A tryptophan on a loop of acylphosphatase sits at the heart of this target site, with a methionine, two prolines and several arginines around it. The binder is an antibody Fv made of a heavy chain (HC) and a light chain (LC).

Target sequence: MSDRPCRRFRVTGRVQGVWFRASTRREAERLGLSGRAVNLADGSVEVVAAGPQAALDALAAWLRRGPPMARVESVDAEDHPDPGMQGFETG

Starting design: VH: EVQLVQSGAEVKKPGASVKVSCKASGYTLIKSVIHWVRQAPGQGLEWIGGIFPYYGFTKYRQKFQGRVTMTADTSTSTVYMELSSLRSEDTAVYYCARLTIDRTEKKTTLMLDVWGQGTLVTVSS VL: DVQVTQSPSSLSASVGDRVTITCRSSQSILNSIGDNELSWYLHKPGKAPQLLIYEASNRASGVPDRFSGSGSGTDFTLTISSLQPEDFATYYCMQQLDDGYTFGQGTKVEIK

Co-folded model of the target and the binder:
């Protein structure tokens, strides 16, 4: 199975109820990344993204700002196994 | 000065559709989120959904999914809400409201503080 | 779906009375930076809803200081310290934690 570079981001702040997941999907699609953005019960957003390292770096930079309604407090990143997703989903 | 001006009252028969407009002035619509809320006679306020024109995103309350469509025309600074397959229980005053974003160094605050005047939609035989 | 439930559904009061309205959410609406995603609205027939309180306890611009909000997590209160003639209206709480907003069923404040 292809093992593309993949990262898991945990994004904290005012990041739910602000179109964060939908905005992340739009940015990931623009960058050619596959993966998901999911609201977590603690109020954070989990983003798992797979694709070229340069695109992952660009997504990481974008996540620190987020969409205009969001207030991002922190973005923690770690390497992650590629789940093999095609396209980018929200959950 | 930010204002939202809605289209006039409508009378419709069951099974028809209605399209209510909400025109924004005093700001750039494309980067704002507009929500729609209604109140039927003798009932409370009910959120219908919202539209974020910049991204082309919509979100609808589940009970309206499949019957409501929200669109935007950024050239005229207008959003629209269309409700199809109308029934008598859809008789209500429909409001649009702007989600105001107040960012500070510490946080972002979101408020529905700018409201349209309301549009009465009456569904009767 | 996060649901919010108001109590009471209606009340009768006189000018000068202290009025307390409660709102309970089905789950915590405290966001990850410690703010409660709850607002309070006033609504009169023929008028648009008016924002009173945002983030549970902050008065919106132009709202008199007789209106105050309190609470955190799942339990919230709107207090009107001294009811005025213009305060007879229906009051709604609203949660805005996620992309789908939910109003309480409303509390009608009527003149005794």

Binder residues carry an HC or LC label, unlabelled residues belong to the target, and numbering runs sequentially along each chain. All structures and binding outcomes here are computational estimates, and none has been measured.

In the starting model, HC CDRs 1 and 2 gather around Trp19, while HC CDR3 covers Met69 and Arg14. The LC loops reach Gly13, Arg14, Gly17 and Arg21.

Round 1 makes LC Leu97Met/Asp99Pro in CDR3. The leucine shares a backbone hydrogen bond with Gly17, and the aspartate bonds to the Trp19 backbone and pairs with Arg21. Predicted affinity is about unchanged, so the starting design stays. The methionine lies against Gln16, the proline has no lasting contact, and small gains elsewhere may offset the lost polar bonds.

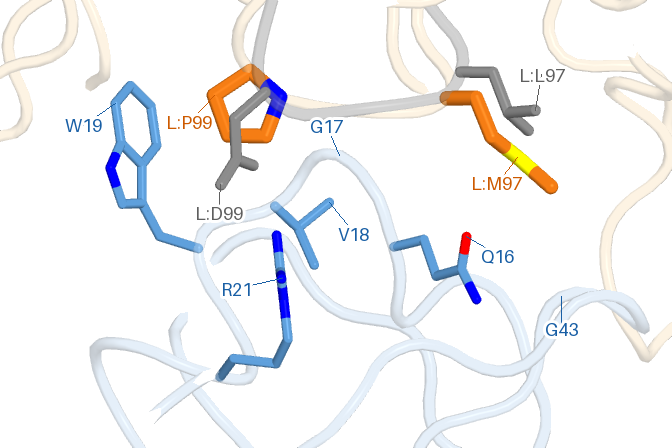
LC Leu97Met/Asp99Pro near Gln16, Gly17, Trp19 and Arg21, with old side chains gray, new ones orange and target residues blue. Throughout, dashed lines are the polar contacts of just the one model drawn; some don't hold up in repeat predictions, and the text doesn't count them.

Round 2 tries HC Phe52Trp, enlarging a CDR2 ring that rests on Trp19. The replacement is predicted to be neutral and is not kept. The indole reaches Pro67, Pro68 and Met69 as well as Trp19, which suggests that phenylalanine already supplies the useful packing.

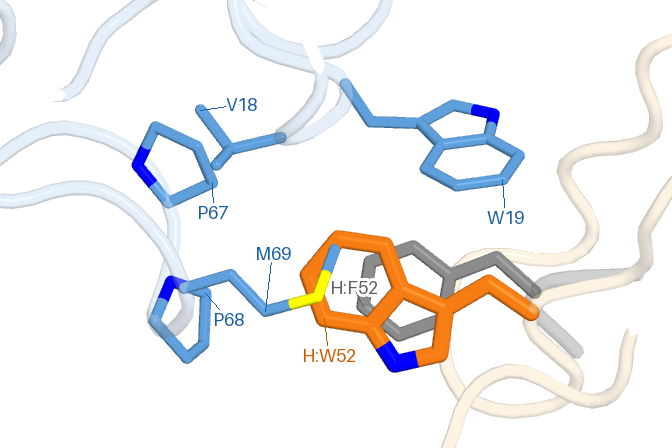
HC Phe52Trp beside Trp19, Pro67, Pro68 and Met69.

Round 3 combines HC Lys107Arg/LC Asp98Gly, one in each CDR3, where the old residues only graze Arg71 and Gly17, respectively. Computed binding holds level, and neither is retained. The glycine backbone bonds to Gln16, while the new arginine brings positive charge near Arg71. These effects may cancel, or both may be small.

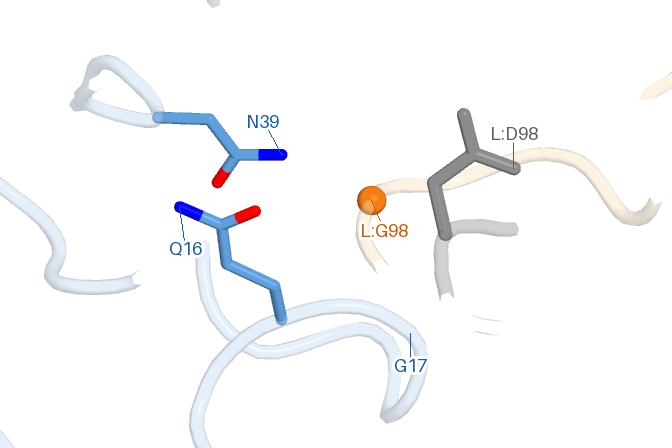
LC Asp98Gly with Gln16, Gly17 and Asn39.

In round 4, HC Arg103Glu reverses the charge of a CDR3 residue that hydrogen-bonds to the Pro68 backbone. This is expected neither to help nor to hurt, and the arginine stays. The glutamate finds no steady partner, so the original bond seems dispensable, or is offset by new ones such as that from LC Gln96 to the Gly17 backbone.

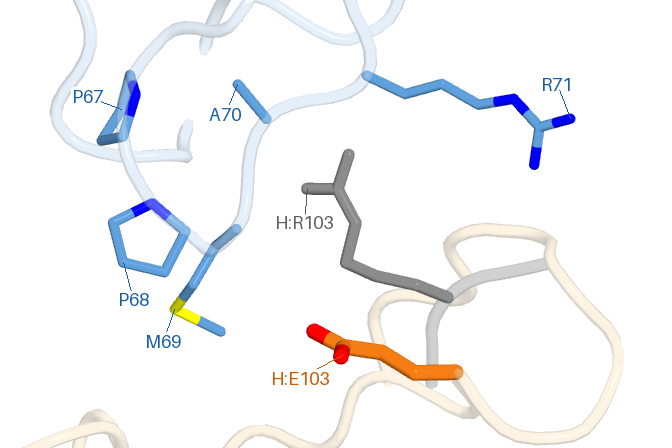
HC Arg103Glu next to the target loop from Pro67 to Arg71.

Round 5 introduces HC Leu110Gln in CDR3, where the leucine nestles against Arg14, Val18 and Met69. Predicted affinity decreases, and the replacement is dropped. The variant cannot be placed reliably on the target, but a polar amide is plausibly a poor match for this largely nonpolar contact.

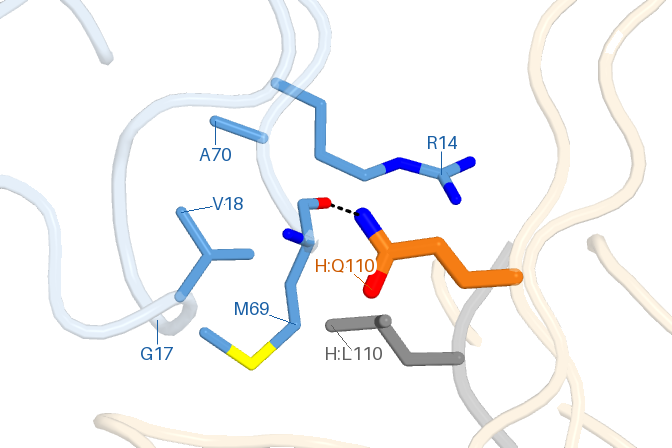
HC Leu110Gln among Arg14, Val18 and Met69.

Round 6, HC Tyr55Phe, removes the hydroxyl from a CDR2 ring lying against the helix residue Arg26. Computed binding stays about the same, and tyrosine is retained. The phenylalanine still leans on Arg26 and adds a backbone hydrogen bond to it, so the hydroxyl appears to contribute little.

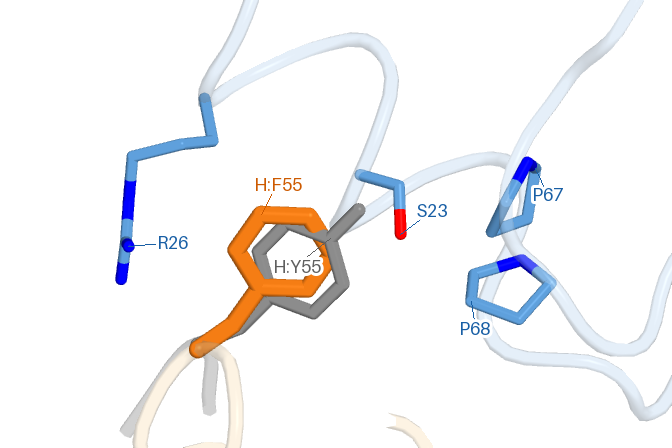
HC Tyr55Phe with Ser23, Arg26, Pro67 and Pro68.

Round 7 makes HC Glu105Gly at a CDR3 position with no persistent target contact. The predicted effect is neutral, leaving the best design so far unchanged. Glycine makes no steady contact either, as expected for a position outside the interface.

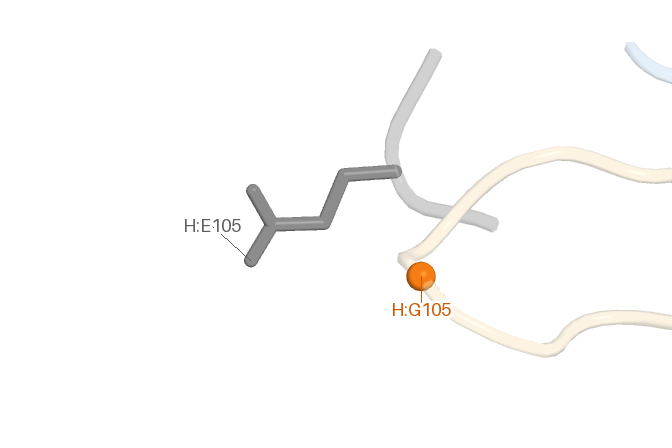
HC Glu105Gly, with the old binder laid onto the new pose and no target residue near enough to draw.

Round 8 returns to the ring on Arg26 with HC Tyr55Thr. This is predicted to destabilize the complex and is discarded. No dependable model of the contacts emerges. Since phenylalanine is tolerated here, the likely loss is the broad aromatic face against the arginine, which a short, branched side chain cannot supply.

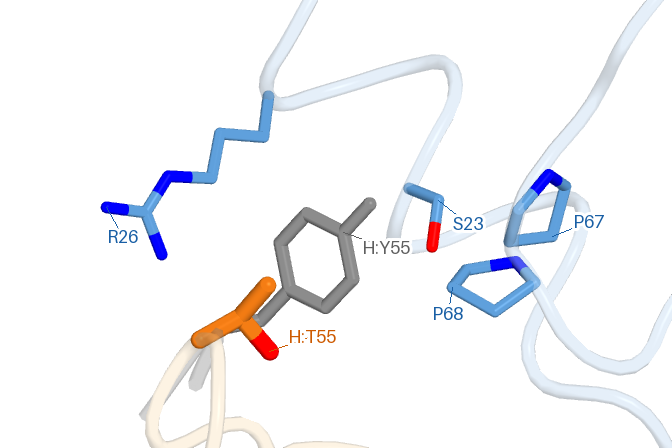
HC Tyr55Thr with Ser23, Arg26, Pro67 and Pro68.

Round 9 tests LC Asn31Tyr in CDR1, where the asparagine just brushes Arg14. Predicted affinity hardly moves, and the asparagine stays. The tyrosine skims Gln16 and the stretch from Ala41 to Gly43, apparently without finding a surface that rewards its size.

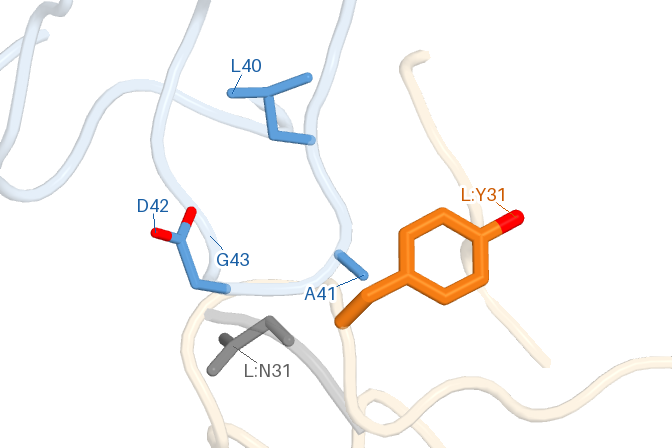
LC Asn31Tyr near Leu40, Ala41, Asp42 and Gly43, with the old binder laid onto the new pose.

Round 10 makes HC Lys31Ser/Val33Ser in CDR1. The lysine has no regular partner, while the valine touches Trp19 and Met69. Computed binding goes up, and this becomes the best design so far. HC Ser33 still meets Trp19, and HC Ser31 lightly touches Met69. Elsewhere, HC Tyr54 settles on Pro68 and LC Asp35 pairs with Arg14, while HC Leu110 leaves Met69. Smaller side chains may let the Fv seat itself differently, but neither replacement can be credited alone.

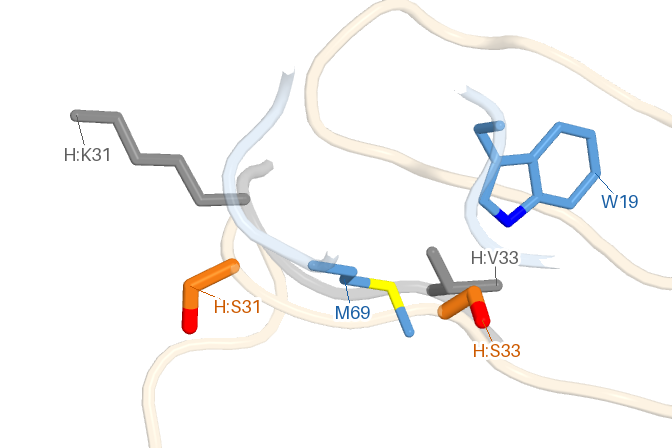
HC Lys31Ser/Val33Ser beside Trp19 and Met69.

Round 11 adds HC Thr58Phe/LC Asn31His to that design. The CDR2 threonine has only glancing contact with Trp19, as does the asparagine with Gly13, Arg14 and Asp42. Together the replacements are expected to hurt, and both are set aside. The modelled placement is too uncertain to show why, or which one is responsible.

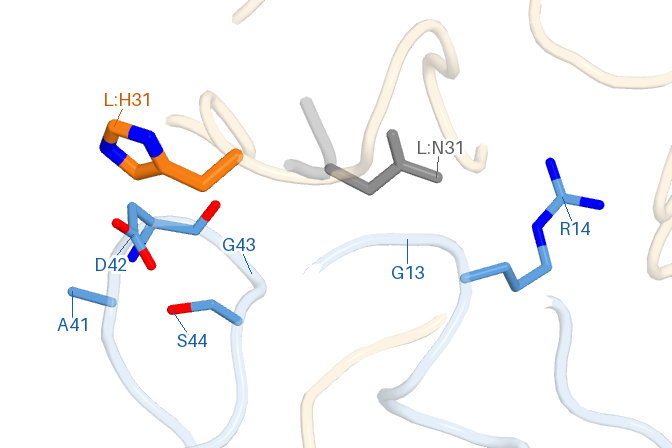
LC Asn31His near Gly13, Arg14 and Asp42, with the variant laid onto the earlier design's pose.

Round 12 tries HC Phe52Val, at a ring that now contacts Trp19, Pro68 and Met69. Predicted affinity decreases sharply, so phenylalanine stays. There is no trustworthy pose to inspect. Given that tryptophan is tolerated, valine is probably too short to span the space between Trp19 and the loop carrying Met69.

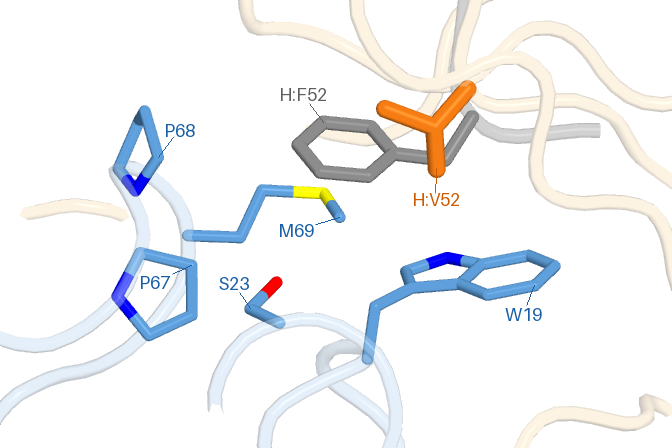
HC Phe52Val among Trp19, Pro67, Pro68 and Met69.

In round 13, LC Ile33Asp puts a charge in CDR1 where the isoleucine lies against Gly13 and Glu73. The replacement is predicted to stabilize the complex greatly and is carried forward with the two serines. The aspartate forms a salt bridge with Arg71, while HC Arg103 gains contact with Arg71 and LC Asn31 closes onto Arg14. Pairing a carboxylate with this basic patch seems to outweigh any repulsion from nearby Glu73.

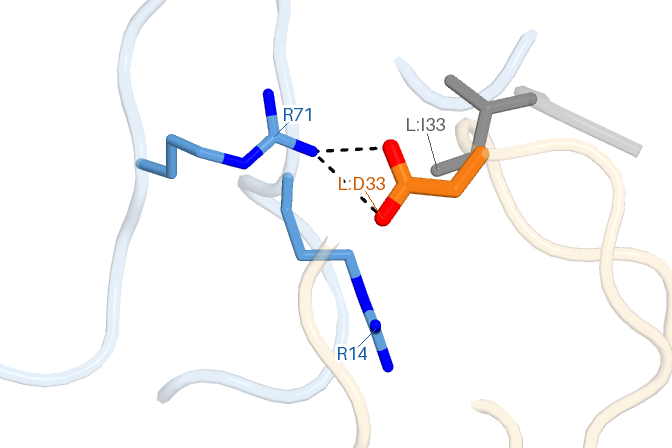
LC Ile33Asp with Arg14 and Arg71, the old binder laid onto the new pose.

Round 14 makes HC Phe57Leu in CDR2, where the ring covers Trp19 and the helix residues Ala22, Ser23 and Arg26. Computed binding goes up by a wide margin, and the leucine joins the best design so far. It keeps all those contacts except Arg26. HC Phe52 now reaches Pro67, and LC Asp33 gains a salt bridge with Arg14 and no longer sits close to Glu73. A smaller hydrophobic side chain may fit the helix better and let distant parts of the interface adjust.

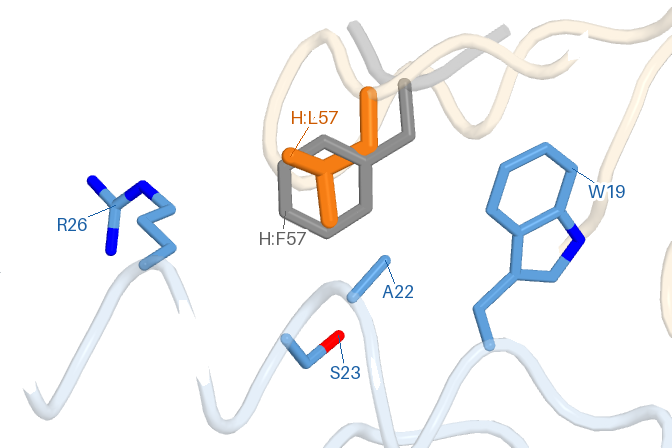
HC Phe57Leu against Trp19, Ala22, Ser23 and Arg26.

Round 15, LC Asn31Gln, adds a methylene to a side chain that now rests on Arg14. This is predicted to be strongly deleterious and is rejected. The glutamine keeps the Arg14 contact and bonds to the Gln16 backbone, and HC Tyr55 gains bonds to Arg26 and Glu27. However, HC Arg103 loses its packing against Arg71, HC Thr108 its hydrogen bond to Arg71, and HC Leu57 its contact with Ser23. The new bonds may draw the Fv into a less favorable position. Size alone is a doubtful explanation, because tyrosine here is predicted to be neutral in the starting design.

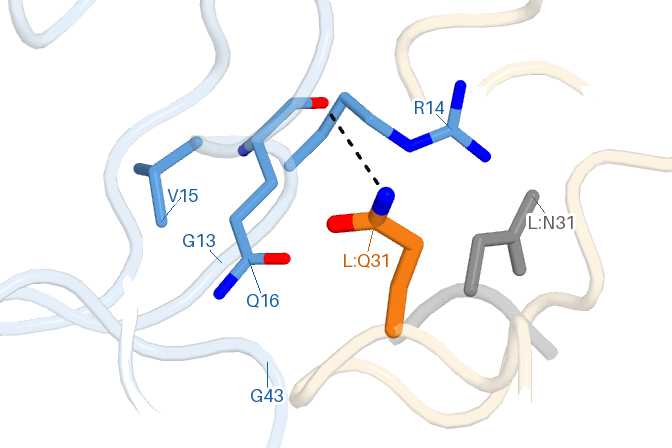
LC Asn31Gln near Gly13, Arg14, Val15 and Gln16.

The best design overall comes from round 14 and carries HC Lys31Ser/Val33Ser/Phe57Leu and LC Ile33Asp. Its predicted affinity is far above that of the start, and its interface is modelled with confidence.

Final design: VH: EVQLVQSGAEVKKPGASVKVSCKASGYTLISSSIHWVRQAPGQGLEWIGGIFPYYGLTKYRQKFQGRVTMTADTSTSTVYMELSSLRSEDTAVYYCARLTIDRTEKKTTLMLDVWGQGTLVTVSS VL: DVQVTQSPSSLSASVGDRVTITCRSSQSILNSDGDNELSWYLHKPGKAPQLLIYEASNRASGVPDRFSGSGSGTDFTLTISSLQPEDFATYYCMQQLDDGYTFGQGTKVEIK

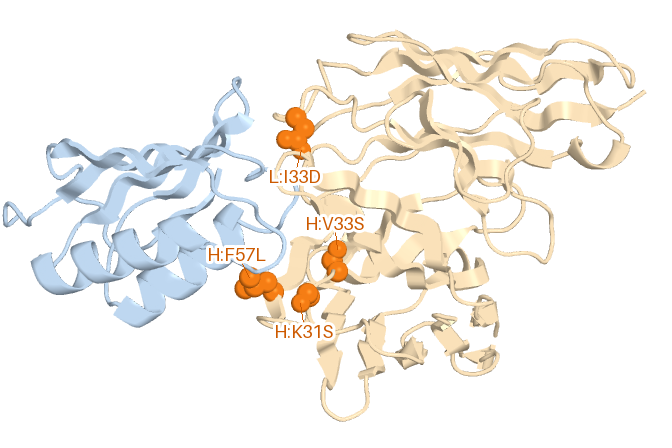
The whole final complex, with the target pale blue, the binder pale orange and side chains that differ from the start as orange spheres.

The predictions favor a binder that meets this target with a hydrophobic patch and an acidic one. Around Trp19, they favor an aromatic ring at HC 52 that also reaches Pro67 to Met69, another at HC 55 against Arg26, and leucine over phenylalanine at HC 57. Serines at HC 31 and 33 are favored as a pair, and leucine is preferred to glutamine at HC 110, beside Arg14.

For the target's arginines, the clearest preference is aspartate at LC 33, which bridges Arg14 and Arg71. In the final model LC Glu37 also pairs with Arg14, and LC Asp98 and LC Asp99 with Arg21, although no round shows these to be essential. The predictions argue against short, branched side chains in place of the rings at HC 52 and 55, glutamine at HC 110 or LC 31, and the combination HC Thr58Phe/LC Asn31His. They do not reward extra contacts as such, so a new bond is best weighed against what the rest of the interface gives up.